The target is a bacterial putative pterin-4-alpha-carbinolamine dehydratase.

Target sequence: MKRLSERAFEKLNNASKALKNNEVLEYLHQLDNWIIAKEGETSQLHKSYKFKNFIEALEFTNRIGAIAEEYNHHPAILTEWGKVEVRWWTHSVGGLHLNDFIMAEKSDGLLR

Starting nanobody, numbered sequentially along the chain: EVQLVESGGGLVQAGGSLRLSCVASGINISNNQMAWYRQPPGNERDWVATITDQEKKYADSVKGRFTVSRDNAKNTLYLQMNSLEPEDTATYYCWDFKYDIWGQGTLVTVSS

This is the structural model for those sequences.
Amino acid sequence: MKRLSERAFEKLNNASKALKNNEVLEYLHQLDNWIIAKEGETSQLHKSYKFKNFIEALEFTNRIGAIAEEYNHHPAILTEWGKVEVRWWTHSVGGLHLNDFIMAEKSDGLLR
Amino acid sequence: EVQLVESGGGLVQAGGSLRLSCVASGINISNNQMAWYRQPPGNERDWVATITDQEKKYADSVKGRFTVSRDNAKNTLYLQMNSLEPEDTATYYCWDFKYDIWGQGTLVTVSS
């Protein structure tokens, strides 16, 4: 299995499918502190980031927004004082796709 | 047959403790991502705790009071709940990500 850093963001089409759960687990092991959360019937990548205050949380939120726009792939973001929760999934497949893991890795990269 | 069965719920006074069990059959839960969710009366399921092969994570509302653990020899997931509060009243479900299965739930009622 290739490293996430070596994978390019993929263009989706009608044949694109959600990853099988064993594939999800293999990609998940390449990420730091992400879990799979169940929202209704949809599995999502989920991570909570901690910050000193609301200003820093909002700044991180805006950085996530910027990469979401760059790749035209958008997460759910919850911003609170000292905390940002980020969820990635792919609506068109109703679950998790390689792109979600690429975006999760890029999200963590914003803190380097 | 693949099955998760929760037990250990009941009525408890505020400040009390309960230990929930989730016994798996037909699957091996070792190294799987597993989680506890709860559904308060009239509300959506909320995430409580997740265990992976490397980490344990908790919702802020239960951190310091609840502990998730796993006994691989018994193929059983546990949730130790201490310092229970009335807002912990809910049906508690276990979930295995790899097989995408839920138990039927065990009711916990915390009286004030």

All structures and binding outcomes here are computational predictions, and none has been measured.

## Mutant 1: Thr50 and Asp53

Asparagine in place of both Thr50 and Asp53, in the nanobody's CDR2, is predicted to weaken binding greatly. In the parent, here the starting design, Thr50 rests against target Ile35 and Asp53 hydrogen-bonds to target His29. The mutant cannot be placed reliably on the target, and neither substitution can be blamed alone.

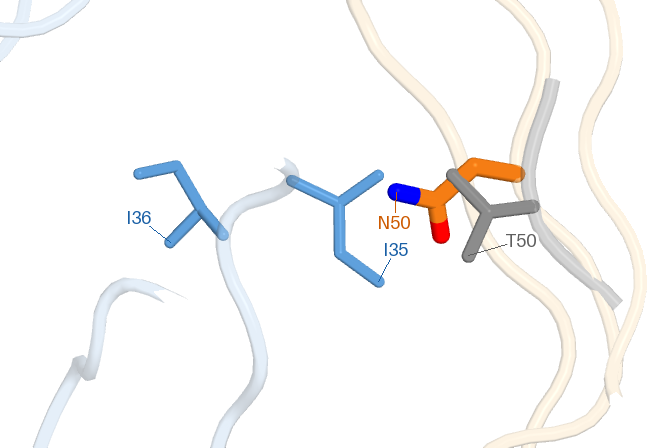
Asparagine in place of Thr50 near target Ile35 and Ile36, with the old side chain gray, the new one orange and target residues blue. Only one of the repeated predictions is pictured each time, with dashes for its possible hydrogen bonds; the text follows the consensus of the predictions, so the two can differ.

## Mutant 2: Asp100

With tyrosine in place of Asp100 in CDR3, predicted affinity decreases sharply. The aspartate forms a salt bridge with target Lys38. Losing that charge pairing, or adding a bulky ring, may explain why no convincing complex emerges.

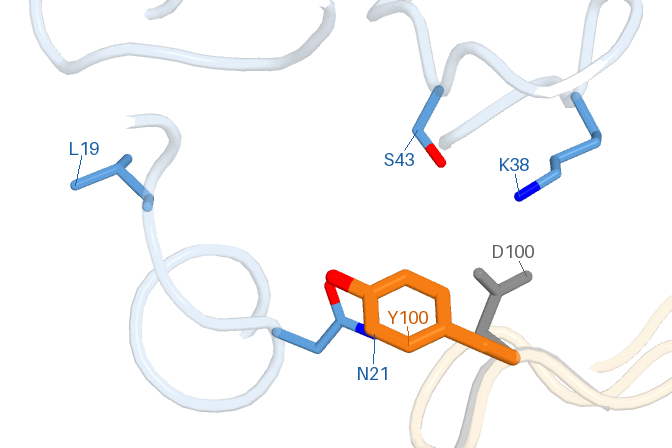
Tyrosine in place of Asp100, overlaid on the parent's pose, with target Leu19, Asn21, Lys38 and Ser43.

## Mutant 3: Asp53

Serine in place of Asp53 gives a poorer predicted binder. The hydrogen bond to target His29 disappears, and the shorter serine only grazes that residue.

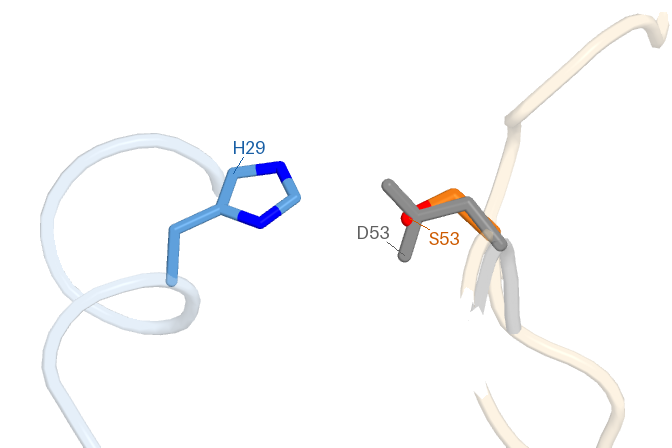
Serine in place of Asp53, beside target His29.

## Mutant 4: Gln33 and Asp100

Valine in place of Gln33 in CDR1, together with tryptophan in place of Asp100, underperforms badly in silico. Gln33 lies against target Ile35 and Ile36 and hydrogen-bonds to the latter's backbone. Valine's side chain cannot make that bond, and tryptophan cannot form the salt bridge to target Lys38. Either loss could account for the mutant's uncertain placement.

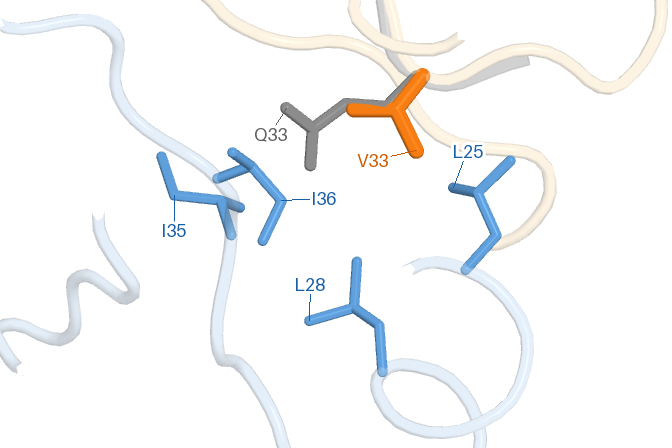
Valine in place of Gln33, overlaid on the parent's pose, with target Leu25, Leu28, Ile35 and Ile36.

## Mutant 5: Gln33 and Trp95

Combining leucine in place of Gln33 with threonine in place of Trp95 is predicted to be very harmful. Trp95, in CDR3, lays its broad ring against target Lys38. Threonine offers much less surface, and leucine lacks glutamine's hydrogen-bonding amide. No dependable binding mode is found, and the two effects cannot be separated.

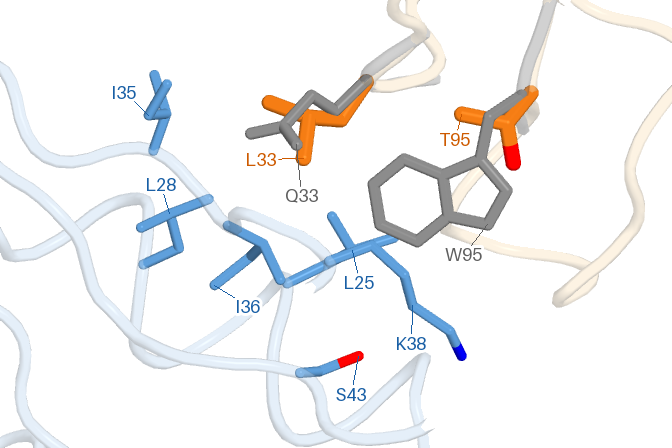
Leucine in place of Gln33 and threonine in place of Trp95, overlaid on the parent's pose, with target Leu25, Leu28, Ile35, Ile36 and Lys38.

## Mutant 6: Phe97

Threonine in place of Phe97 in CDR3 makes a much poorer predicted binder. Phe97 nestles among target Asn21, Val24, Leu25 and Ile36, while its backbone hydrogen-bonds to that asparagine. Threonine is probably too small and polar for this largely hydrophobic patch, although its own contacts cannot be assigned.

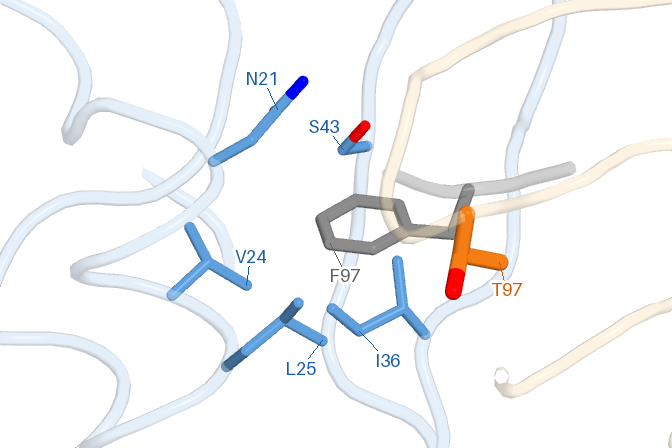
Threonine in place of Phe97, with target Asn21, Val24, Leu25 and Ile36.

## Mutant 7: Gln33

Phenylalanine in place of Gln33 is predicted to weaken binding severely. No reliable complex emerges, and this time the effect belongs to position 33 alone. Hydrophobic bulk seems a poor exchange for a flexible amide that reaches the backbone of target Ile36.

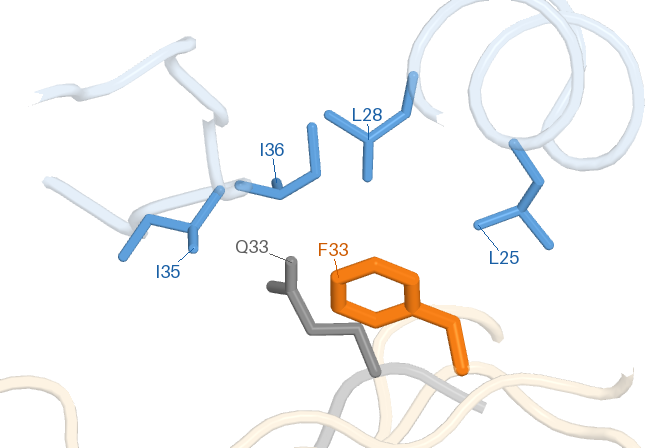
Phenylalanine in place of Gln33, with target Leu25, Leu28, Ile35 and Ile36.

## Mutant 8: Phe97

With asparagine in place of Phe97, predicted affinity decreases steeply. The binding mode becomes uncertain, as it does with threonine. Both residues retain the backbone atoms needed to bond with target Asn21, so the missing ring is the likelier cause.

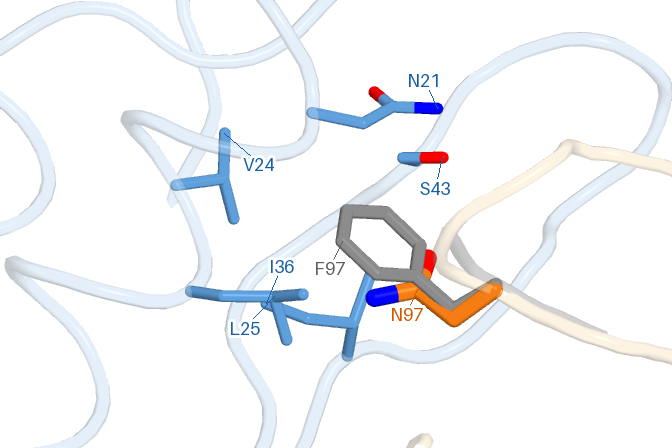
Asparagine in place of Phe97, overlaid on the parent's pose, with target Asn21, Val24, Leu25 and Ile36.

## Mutant 9: Asp53

Threonine in place of Asp53 is predicted to be harmless but brings no clear gain, so the parent stays. Like serine, threonine loses the hydrogen bond and only brushes target His29. That bond therefore appears dispensable, and the contacts do not explain why threonine fares better than serine.

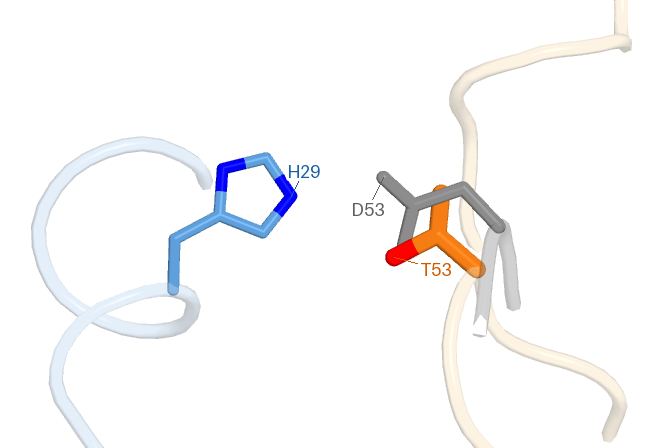
Threonine in place of Asp53, beside target His29.

## Mutant 10: Lys57 and Asp100

A mutant with threonine in place of Lys57 in CDR2 and asparagine in place of Asp100 greatly underperforms the parent in silico. Lys57 leans on target Asn33 and hydrogen-bonds to its backbone, which threonine may be too short to reach. Asparagine keeps aspartate's shape but lacks the charge that pairs with target Lys38. The complex is poorly defined, and either substitution could be responsible.

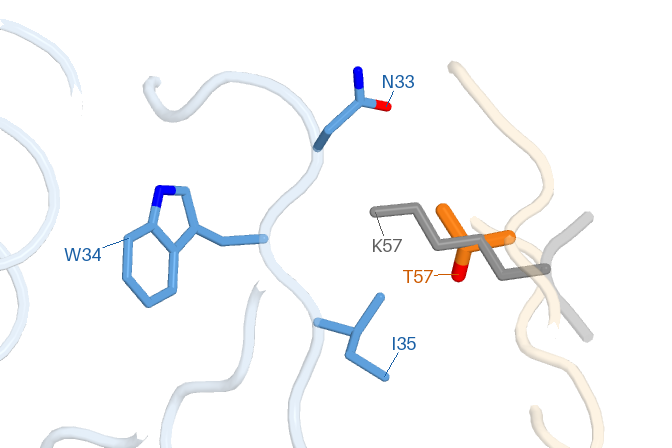
Threonine in place of Lys57, with target Asn33, Trp34 and Ile35.

## Mutant 11: Gln33 and Trp95

Methionine in place of Gln33, paired with leucine in place of Trp95, yields a far poorer predicted binder with no trustworthy placement. Methionine has roughly glutamine's reach without its amide, and leucine offers target Lys38 less surface than tryptophan does. Both may contribute.

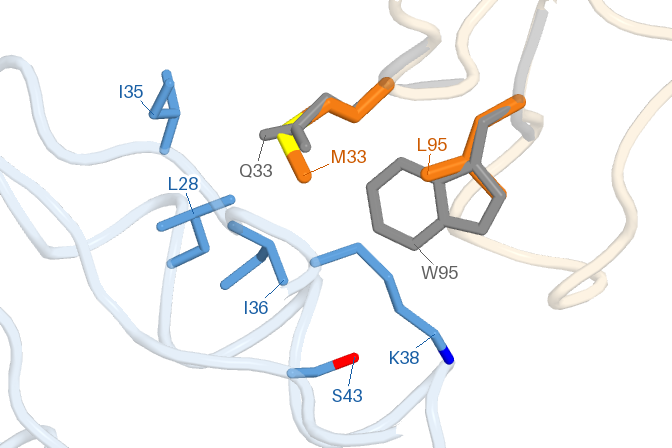
Methionine in place of Gln33 and leucine in place of Trp95, overlaid on the parent's pose, with target Leu28, Ile35, Ile36 and Lys38.

## Mutant 12: Asp53

Alanine in place of Asp53 is predicted to weaken binding. It gives up the hydrogen bond to target His29 and makes no lasting contact of its own. Since threonine is tolerated without that bond, the small size of alanine and serine may matter more.

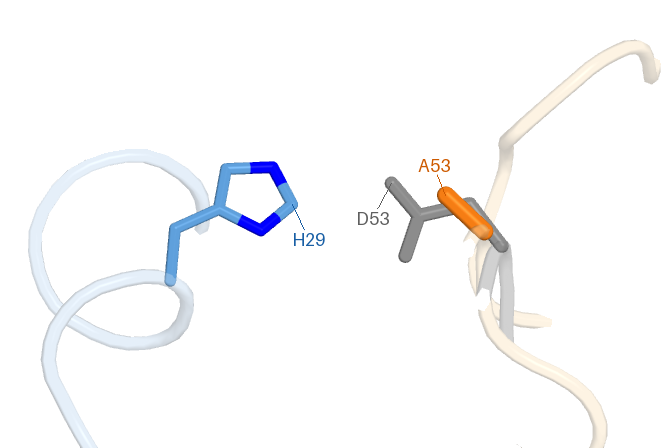
Alanine in place of Asp53, near target His29.

## Mutant 13: Thr52

Tryptophan in place of Thr52 in CDR2 is predicted to strengthen binding. Threonine has no consistent contact with the target, whereas tryptophan reaches Leu25, Leu28 and His29 on a target helix. Its large ring probably helps by burying hydrophobic surface that threonine leaves uncovered. This mutant becomes the parent.

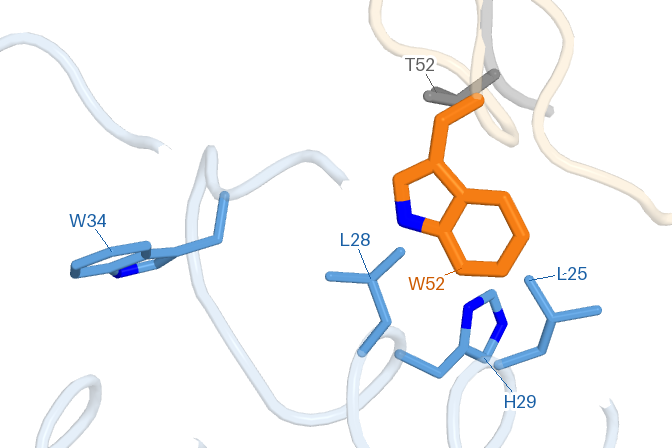
Tryptophan in place of Thr52, with target Leu25, Leu28, His29 and Trp34.

## Mutant 14: Phe97

Asparagine in place of Phe97, now in the parent carrying Trp52, is again predicted to be very harmful, leaving the binding mode unresolved. Both aromatic residues touch target Leu25 in the parent, but Trp52 apparently cannot make up for losing the ring against target Val24 and Ile36.

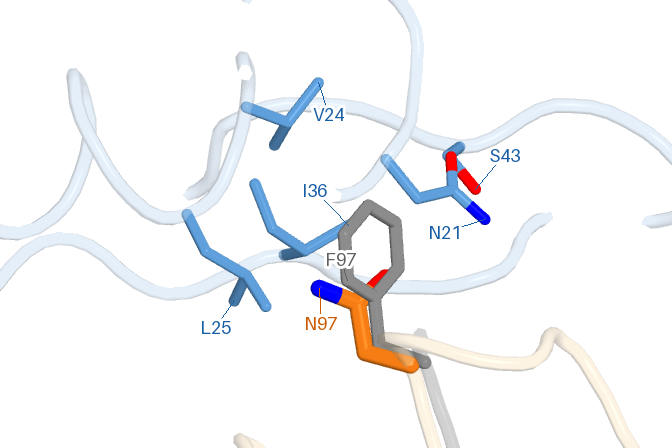
Asparagine in place of Phe97, overlaid on the parent's pose, with target Asn21, Val24, Leu25 and Ile36.

## Mutant 15: Trp95

With leucine in place of Trp95, predicted affinity decreases greatly, and the nanobody finds no convincing position. Previously paired with a change at Gln33, this substitution now stands alone. Hydrophobicity seems insufficient beside target Lys38, perhaps because a broad aromatic face better accommodates lysine's long chain and positive charge.

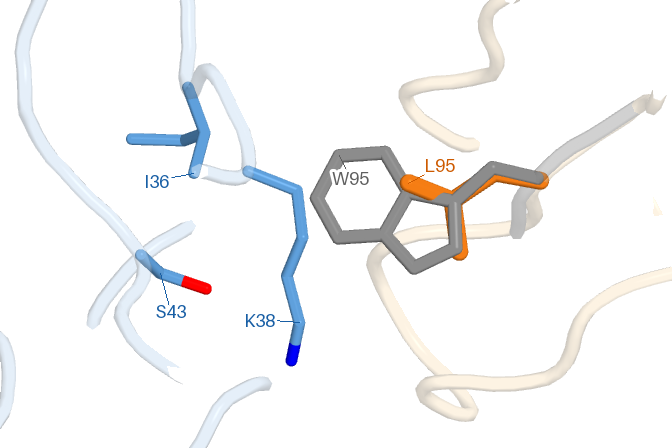
Leucine in place of Trp95, overlaid on the parent's pose, with target Ile36, Lys38 and Ser43.

## Mutant 16: Asn28 and Asp53

Serine in place of Asn28 in CDR1, combined with threonine in place of Asp53, outperforms the parent in silico. Neither residue at nanobody position 28 maintains contact with the target. Asp53 rests against target His29 in this parent, while threonine only skims it. These contacts do not explain the gain, and neither substitution is tested alone alongside Trp52. Both are carried into the new parent.

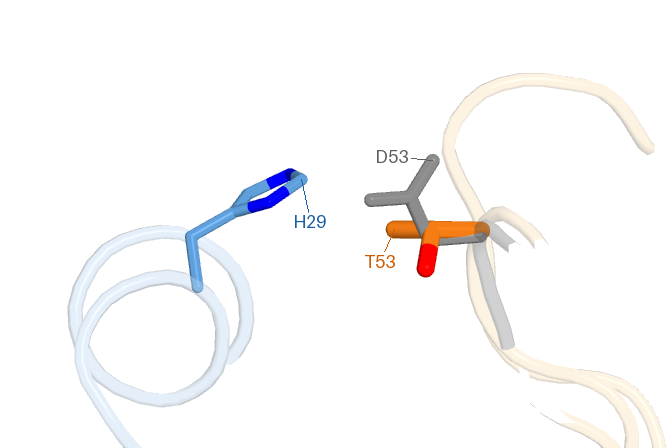
Threonine in place of Asp53, beside target His29.

## Mutant 17: Lys98 and Asp100

Proline in place of Lys98 with tryptophan in place of Asp100, both in CDR3, is predicted to weaken binding drastically. Lys98 touches target Leu25, and its backbone hydrogen-bonds to target Asn21. Proline may distort that backbone, while tryptophan removes the charge facing target Lys38. No reliable complex emerges, and the cause cannot be narrowed to one substitution.

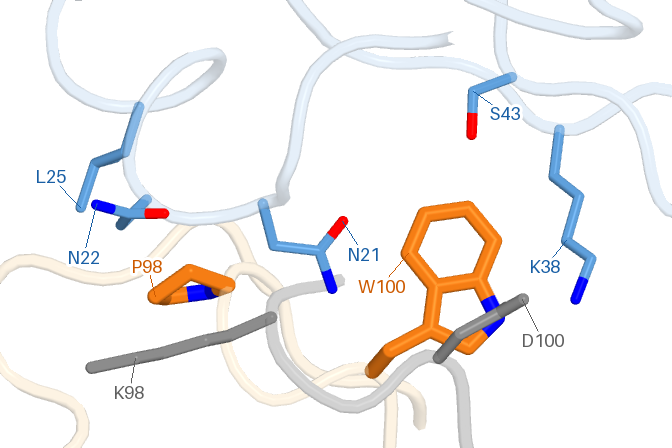
Proline in place of Lys98 and tryptophan in place of Asp100, with target Asn21, Asn22, Leu25 and Lys38.

## What the predictions favor

The best design is mutant 16, with serine in place of Asn28, tryptophan in place of Thr52 and threonine in place of Asp53. It is a far better predicted binder than the starting nanobody, and its interface is modelled with moderate confidence.

Final sequence: EVQLVESGGGLVQAGGSLRLSCVASGISISNNQMAWYRQPPGNERDWVATIWTQEKKYADSVKGRFTVSRDNAKNTLYLQMNSLEPEDTATYYCWDFKYDIWGQGTLVTVSS

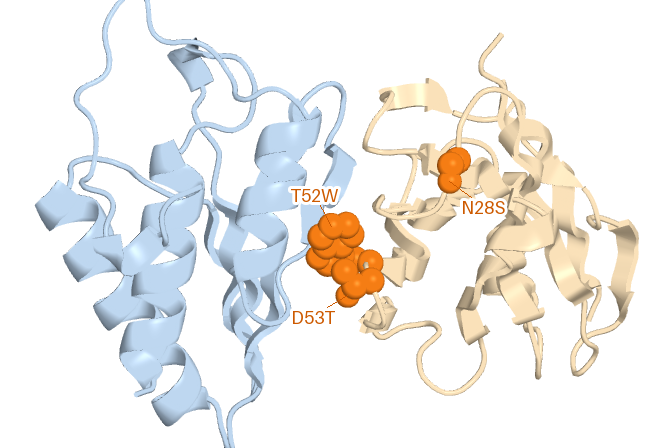
The whole final complex, with the target pale blue, the nanobody pale orange and side chains that differ from the start as orange spheres.

The predictions favor large aromatic side chains against the target helix: Phe97 by target Val24 and Leu25, and Trp52 by target Leu25, Leu28 and His29. Around target Lys38, they favor keeping the ring of Trp95 and the negative charge of Asp100. Gln33 supplies a hydrogen bond to the backbone of target Ile36, and every mutant lacking this glutamine fares much worse, though only one changes it alone.

Nanobody Thr50, Lys57 and Lys98 also make contacts, but are changed only in double mutants. Untested framework contacts complete the interface: Tyr37 and Trp102 with target Lys38, Trp47 with target Ile35, and Asp60 with target Lys83.

The predictions argue against shrinking Trp95 or Phe97, making Gln33 hydrophobic, or removing the charge of Asp100. At position 53, they prefer threonine or aspartate to serine or alanine. Overall, they favor preserving the central contacts while adding hydrophobic contact from a previously idle position such as 52.